The starting design was a 112-residue nanobody that sat against a helical face of a DUF3168 domain-containing protein from Anaplasma. All structures and binding effects described here were computed, and none was tested experimentally.

Target sequence: MSIADLYALALERLRSDHNVRNLVSSVYEQAPTVASVPYANLHIRNSEDITTFDRAACKVHMTCYIFSYSIIETIEIIKHAKNVLQRLLQELELTFIGRGYRVVQKGETFQSALSFEVLIDDSPKIRE

Starting nanobody: EVQLVESGGGLVQAGGSLRLSCVASGITIGDNLMAWYRQPPGNERDWVATILNDVLLYADSVKGRFTVSRDNAKNTLYLQMNSLEPEDTATYYCWDSSNKIWGQGTLVTVSS

Predicted complex (target, then binder):
Amino acid sequence: MSIADLYALALERLRSDHNVRNLVSSVYEQAPTVASVPYANLHIRNSEDITTFDRAACKVHMTCYIFSYSIIETIEIIKHAKNVLQRLLQELELTFIGRGYRVVQKGETFQSALSFEVLIDDSPKIRE
Amino acid sequence: EVQLVESGGGLVQAGGSLRLSCVASGITIGDNLMAWYRQPPGNERDWVATILNDVLLYADSVKGRFTVSRDNAKNTLYLQMNSLEPEDTATYYCWDSSNKIWGQGTLVTVSS
């Protein structure tokens, strides 16, 4: 599975989840300058090659950014987004590594980051 | 002029089977992330199944009963629905995530 496929599946699953849809105006790849709060972004922060001699693999660091006017709403969105992503990765038989979340208040908005890592098998192939 | 057209809906008894088709025009669906959704009467649209390359994902309520597939030669997405239950009654929609387009929907009614 490629990193692009993982991102596309995660983004679609967050957008389709009933609980997330009821709490945010949209889940973006890149939020427009004027996005309706609350909203979320899904980012790939980096990837690390963890290939061994017999297996191509990488660790993908992803962050779901959430913008809201309410701390309680922010925590609720984080809870649902995490649950959605854990279930997706379980269905894909991939390892989810939670890295927690941080919340920062900027004026009237709470800006939060739910961070996690995914181990994917990026084996290009089999020559036998 | 990209278009998705669903067909194959109808009235079926509980325990029966139907196969839905979604024919795409103006695009090639082979690599796209595509999905089936359904909207029960008076309710919001719910996710049913997703296909992306060889990855097939299903909602818990349909897992083991429904199968999503595609035929690239016919540029068509399918949903095989087996062991239908009255709660499967809904309008079924095809979704192409890459082009952000919906089909018009096809009604499935499952009677007791």

Residues are numbered sequentially along each chain, not by an antibody scheme. Target Glu12 took hydrogen bonds from binder Tyr37 in the framework and from Trp95 and Ser97 in the CDR3 loop. In CDR1, binder Leu33 rested against target Ala8, Leu9 and Glu12. In CDR2, Leu52 covered target Asp5 and Leu9, Asn53 hydrogen-bonded to target Asp5, and Leu57 met target Leu92. Framework residues Glu44, Arg45 and Trp47 extended the interface to target Arg13, His18 and Arg21.

## Variant 1: positions 50 and 55

Thr50Asn with Val55Thr gave a poorer predicted binder than the start. Both CDR2 residues had grazed target Leu9, with Val55 also brushing target Met1 and Leu92. The swaps made this edge more polar, but the variant could not be placed reliably, so its contacts offered no explanation.

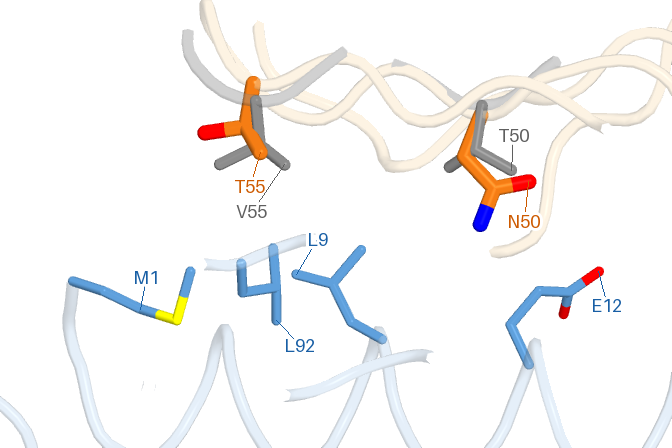
Thr50Asn and Val55Thr laid onto the earlier pose, with old side chains gray, new ones orange, and target Met1, Leu9, Glu12 and Leu92 blue. In every panel, a dashed line is a polar contact in that particular model; some don't hold up in repeat predictions, and the text doesn't count them.

## Variant 2: positions 33 and 57

Leu33Tyr and Leu57Asn came out far behind the start in the prediction. The leucines had covered target Ala8, Leu9, Glu12 and Leu92, and no dependable pose remained. Tyrosine may have crowded the helix, or asparagine may have been too polar for target Leu92.

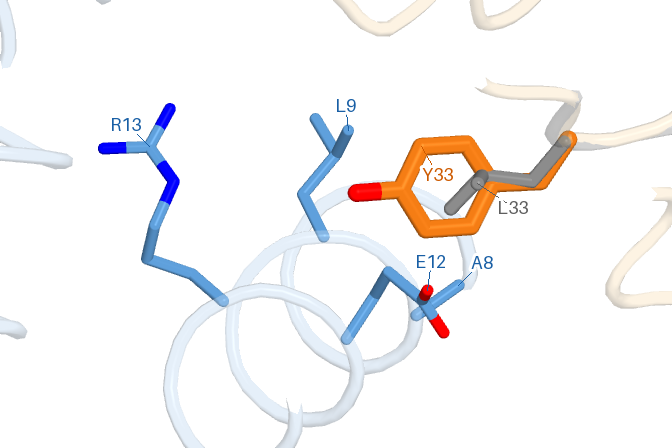
Leu33Tyr laid onto the earlier pose beside target Ala8, Leu9, Glu12 and Arg13.

## Variant 3: positions 33 and 55

For Leu33Tyr with Val55Tyr, the predicted effect was strongly negative. Aromatic rings replaced two aliphatic side chains near target Leu9, and the pose became uncertain. This second loss cast suspicion on Tyr33, though neither variant isolated it.

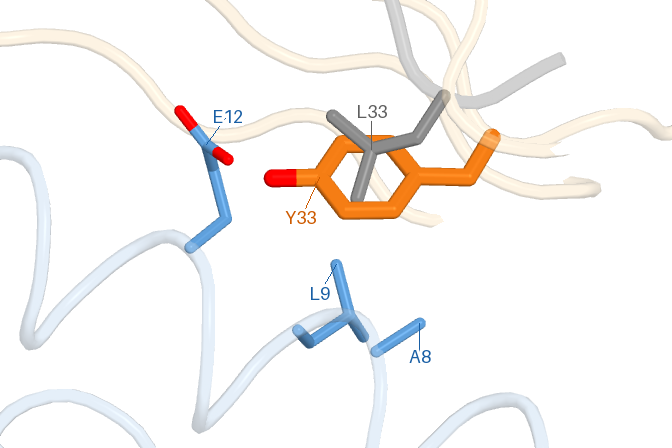
Leu33Tyr with target Ala8, Leu9 and Glu12.

## Variant 4: positions 35 and 55

Ala35Val and Val55Thr made a much better predicted binder, which replaced the start as the working design. Binder Ala35 had made no steady contact, whereas Val35 packed against target Glu12. Thr55 kept valine's light contacts with target Met1, Leu9 and Leu92. Two extra methyl groups at position 35 plausibly filled a gap, although the gain belonged to the pair.

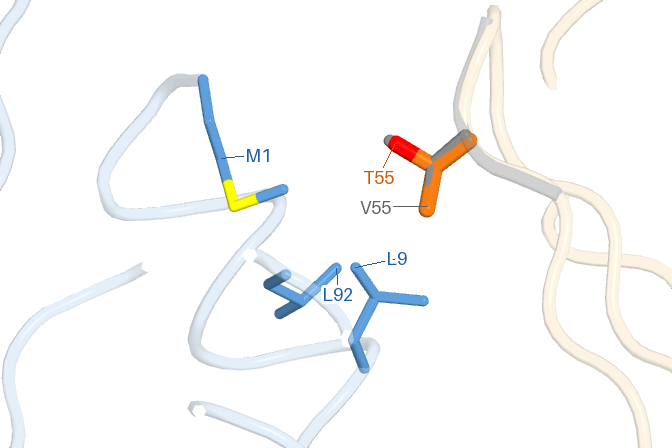
Val55Thr with target Met1, Leu9 and Leu92.

## Variant 5: positions 57 and 97

Leu57Trp plus Ser97Tyr was expected to hurt greatly. In the working design, Leu57 lightly touched target Leu9, Arg13, Leu88, Glu91 and Leu92, while Ser97 hydrogen-bonded to target Glu12. The variant had no reliable pose; either ring may have needed more room than was available.

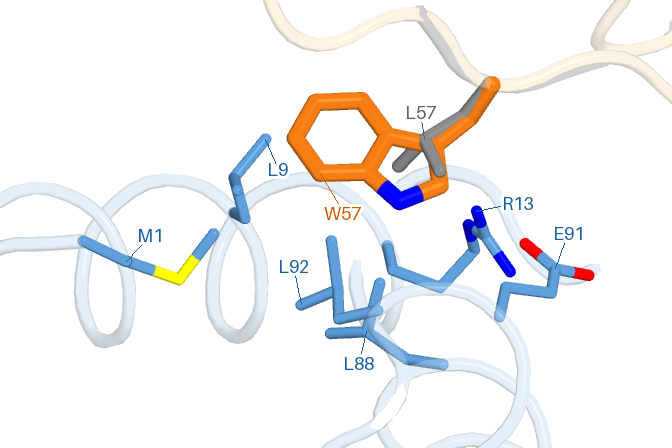
Leu57Trp laid onto the earlier pose among target Met1, Leu9, Arg13, Leu88, Glu91 and Leu92.

## Variant 6: positions 30 and 31

Gly30Ser and Asp31Ser came out ahead in the prediction and were kept. Neither CDR1 position made steady target contact before or after, so contacts did not explain the gain. Replacing glycine can restrain a loop, and removing aspartate reduces negative charge; either might have helped indirectly.

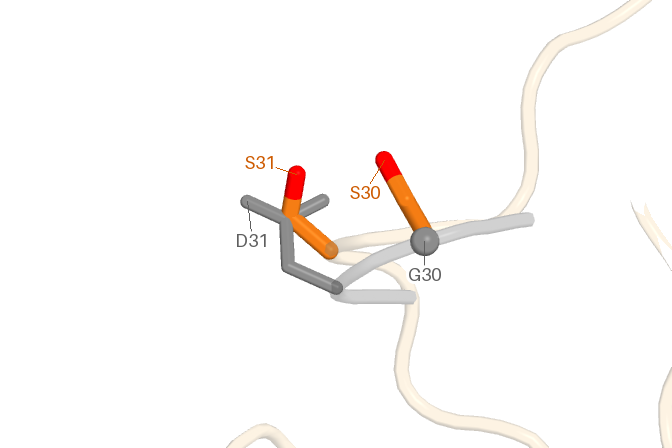
Gly30Ser and Asp31Ser, with no target residue near enough to draw.

## Variant 7: positions 35 and 98

Val35Ala with Ser98Pro had a large negative predicted effect. The binder shifted, and position 35 left target Glu12 for target Thr52. Binder Tyr37 lost its hydrogen bond to target Glu12, and binder Trp47 lost a contact it had gained with target Ser16. Position 98 made no steady contact in either form, but proline could have distorted CDR3, so the smaller alanine could not take sole blame.

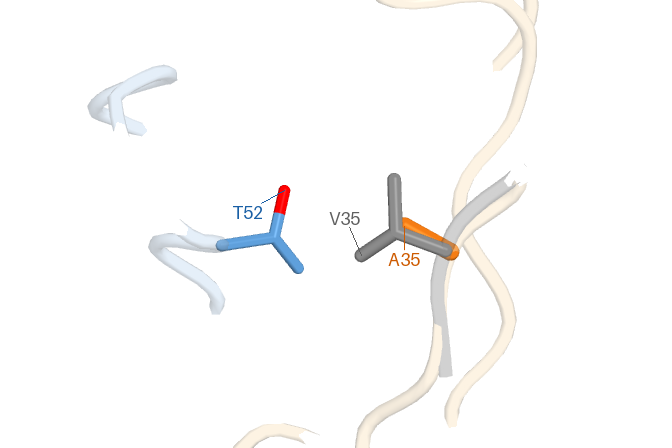
Val35Ala beside target Thr52, with the old binder laid onto the new pose.

## Variant 8: positions 50 and 54

Thr50Asn and Asp54Lys were together expected to help, and both joined the working design. Asn50 grazed target Leu9 as threonine had, and position 54 still made no steady contact. The charge reversal might have suited a helix bearing target Asp5 and Glu12, but no salt bridge appeared at that position. Asn50 and Thr55, unfavorable in variant 1, now coexisted, suggesting that their effect depended on the surrounding sequence.

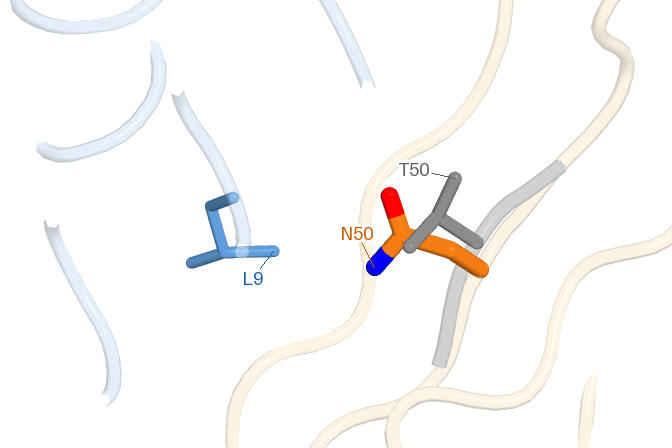
Thr50Asn with target Leu9.

## Variant 9: positions 50 and 55

Asn50Ile with Thr55Leu produced a far poorer predicted binder. Both hydrophobic side chains gained packing, Ile50 against target Leu9 and Leu55 against target Ala8, Leu9 and Glu12. However, the pose moved, separating binder Leu33 from target Glu12 and binder Trp47 from target Ser16. Closer local packing apparently came at the expense of the wider fit.

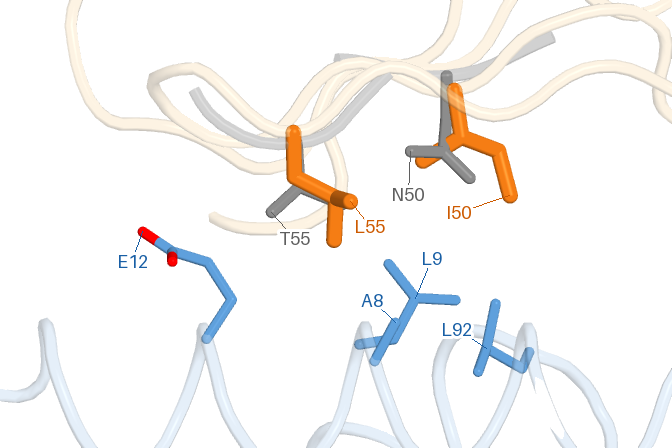
Asn50Ile and Thr55Leu with target Ala8, Leu9, Glu12 and Leu92, the old binder laid onto the new pose.

## Variant 10: positions 33 and 97

The predicted effect of Leu33Ala and Ser97Tyr was sharply negative. No trustworthy pose emerged. Alanine probably could not match leucine's reach across target Ala8, Leu9 and Glu12, while tyrosine would hold its hydroxyl far from where serine's had bonded to that glutamate.

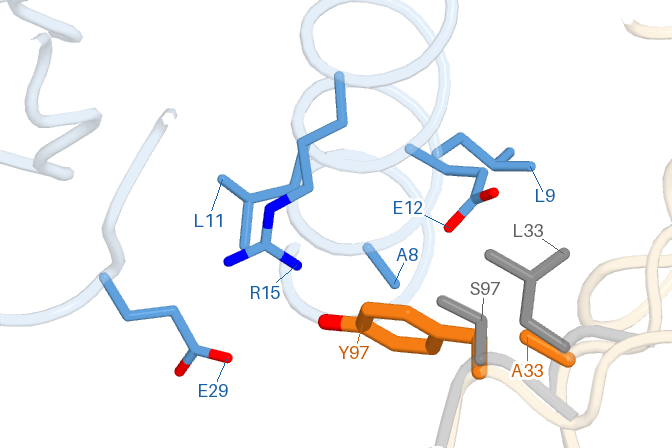
Leu33Ala and Ser97Tyr laid onto the earlier pose near target Ala8, Leu9, Glu12 and Arg15.

## Variant 11: positions 33 and 52

Leu33Ile and Leu52Ile fell far behind the working design in the prediction. The leucines had shared target Leu9 and between them covered target Asp5, Ala8 and Glu12; the isoleucines left the placement unresolved. Isoleucine is similarly hydrophobic but branches nearer the backbone, so shape seemed to matter at one or both sites.

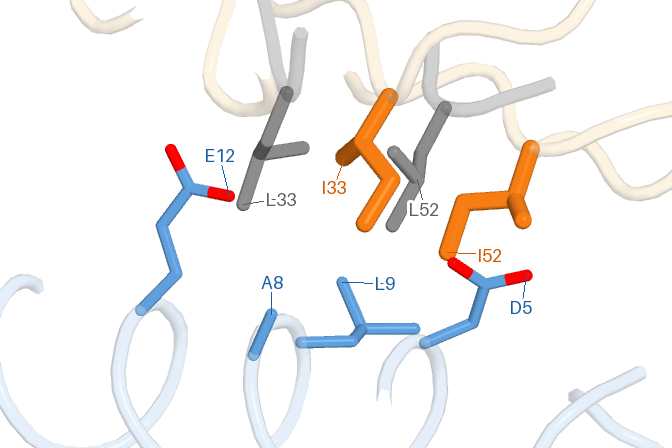
Leu33Ile and Leu52Ile with target Asp5, Ala8, Leu9 and Glu12.

## Variant 12: positions 53 and 97

Asn53Tyr with Ser97Tyr was expected to hurt badly. The original residues had hydrogen-bonded to target Asp5 and Glu12, respectively, and the variant found no convincing pose. Tyrosine can also donate a hydrogen bond, but was perhaps too long for one or both carboxylates.

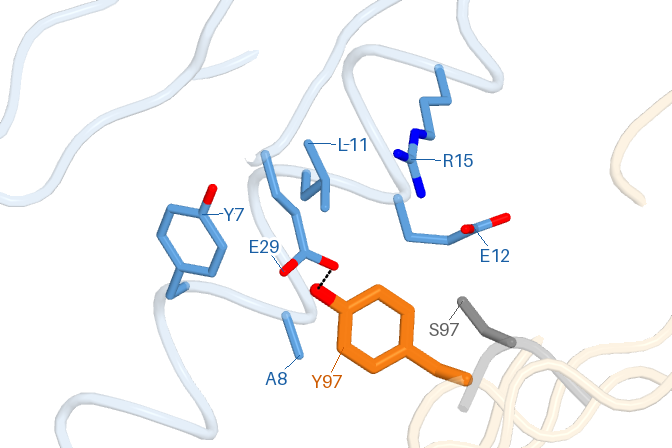
Ser97Tyr with target Tyr7, Ala8, Leu11, Glu12, Arg15 and Glu29.

## Variant 13: positions 57 and 100

With Leu57Lys and Lys100Pro, the nanobody was a much poorer predicted binder. Replacing binder Lys100 removed a positive charge near target Arg15, but proline may have strained CDR3. Lys57, meanwhile, put a charge where leucine had met hydrophobic target Leu92. The pose was too uncertain to distinguish these explanations.

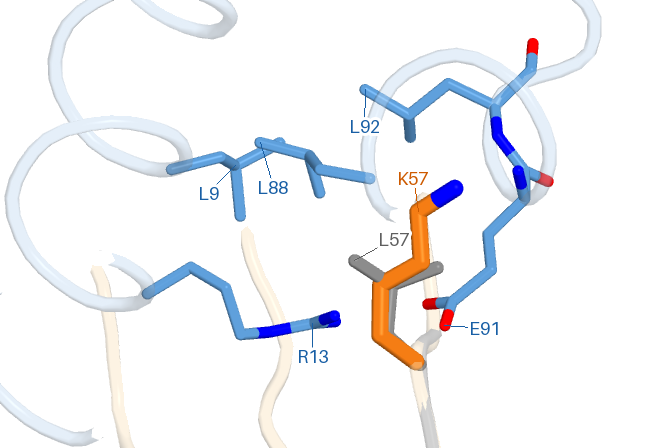
Leu57Lys laid onto the earlier pose among target Leu9, Arg13, Leu88, Glu91 and Leu92.

## Variant 14: positions 57 and 97

Leu57Ile and Ser97Asp had a strongly negative predicted effect. No pose was well supported. Aspartate would replace a hydrogen-bond donor with a negative charge beside target Glu12, a likely repulsion, while isoleucine may have disturbed packing against target Leu92.

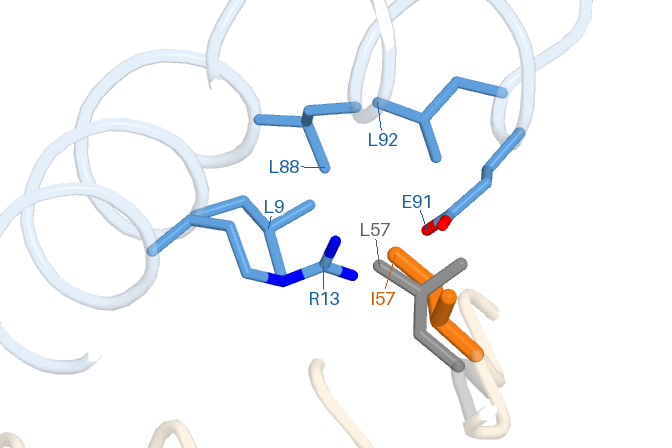
Leu57Ile with target Leu9, Arg13, Leu88, Glu91 and Leu92.

## Variant 15: positions 33 and 52

The prediction put Leu33Ile with Leu52Gly far behind, and the binder's position was again unclear. Glycine removed the side chain that had covered target Asp5 and Leu9 and may have loosened CDR2, while isoleucine reshaped the neighboring hydrophobic surface.

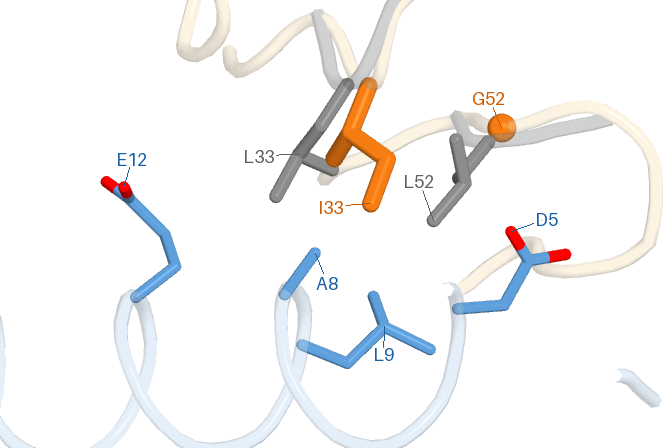
Leu33Ile and Leu52Gly laid onto the earlier pose beside target Asp5, Ala8, Leu9 and Glu12.

## Variant 16: positions 35 and 50

Val35Ala and Asn50Thr, both returns to starting residues, were expected to hurt. Position 35 lost its packing against target Glu12, and binder Trp47 lost target Ser16, whereas position 50 still brushed target Leu9. This echoed variant 7 and pointed toward a role for Val35, without isolating it.

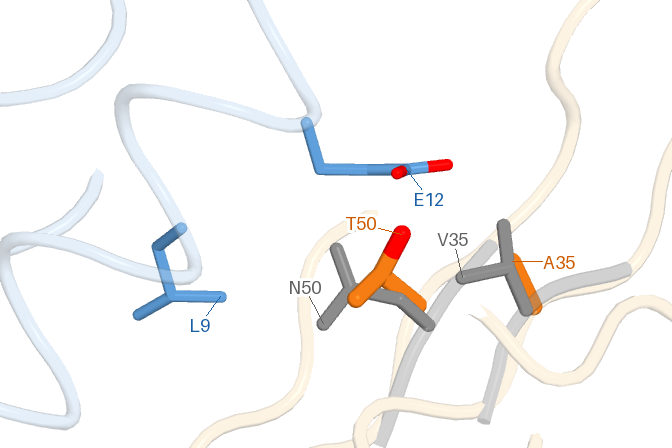
Val35Ala and Asn50Thr with target Leu9 and Glu12.

## What the predictions favored

Variant 8 was the best design, far ahead of the start in the prediction. It carried Gly30Ser, Asp31Ser, Ala35Val, Thr50Asn, Asp54Lys and Val55Thr, and its interface was modeled with confidence.

Final nanobody: EVQLVESGGGLVQAGGSLRLSCVASGITISSNLMVWYRQPPGNERDWVANILNKTLLYADSVKGRFTVSRDNAKNTLYLQMNSLEPEDTATYYCWDSSNKIWGQGTLVTVSS

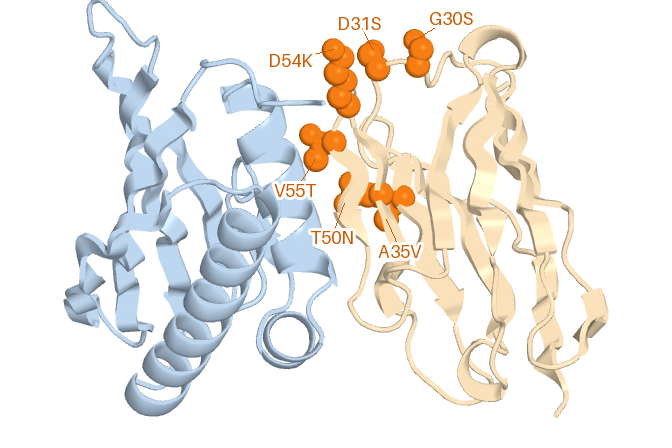
The final complex, with the target pale blue, the binder pale orange and side chains that differ from the start as orange spheres.

The predictions favored a binder that surrounded target Glu12 with hydrogen-bond donors (Tyr37, Trp95 and a small Ser97) and aliphatic packing (Leu33 and Val35). They favored leucines at binder positions 33, 52 and 57 over target Ala8, Leu9 and Leu92, and a compact donor, Asn53, facing target Asp5. The framework also carried the interface: Glu44 and Asp46 hydrogen-bonded to target His18, Glu44 and the Arg45 backbone held target Arg21, and Trp47 lay against target Arg13 and Ser16.

Pairs that replaced any of those leucines, put tyrosine or aspartate at position 97, introduced proline into CDR3, or placed larger hydrophobic residues at 50 and 55 were strongly disfavored. Because every variant carried two swaps, these individual preferences remained inferences. The predicted gains came from keeping the central contacts, adding modest bulk at position 35, and placing polar or charged residues at the margins.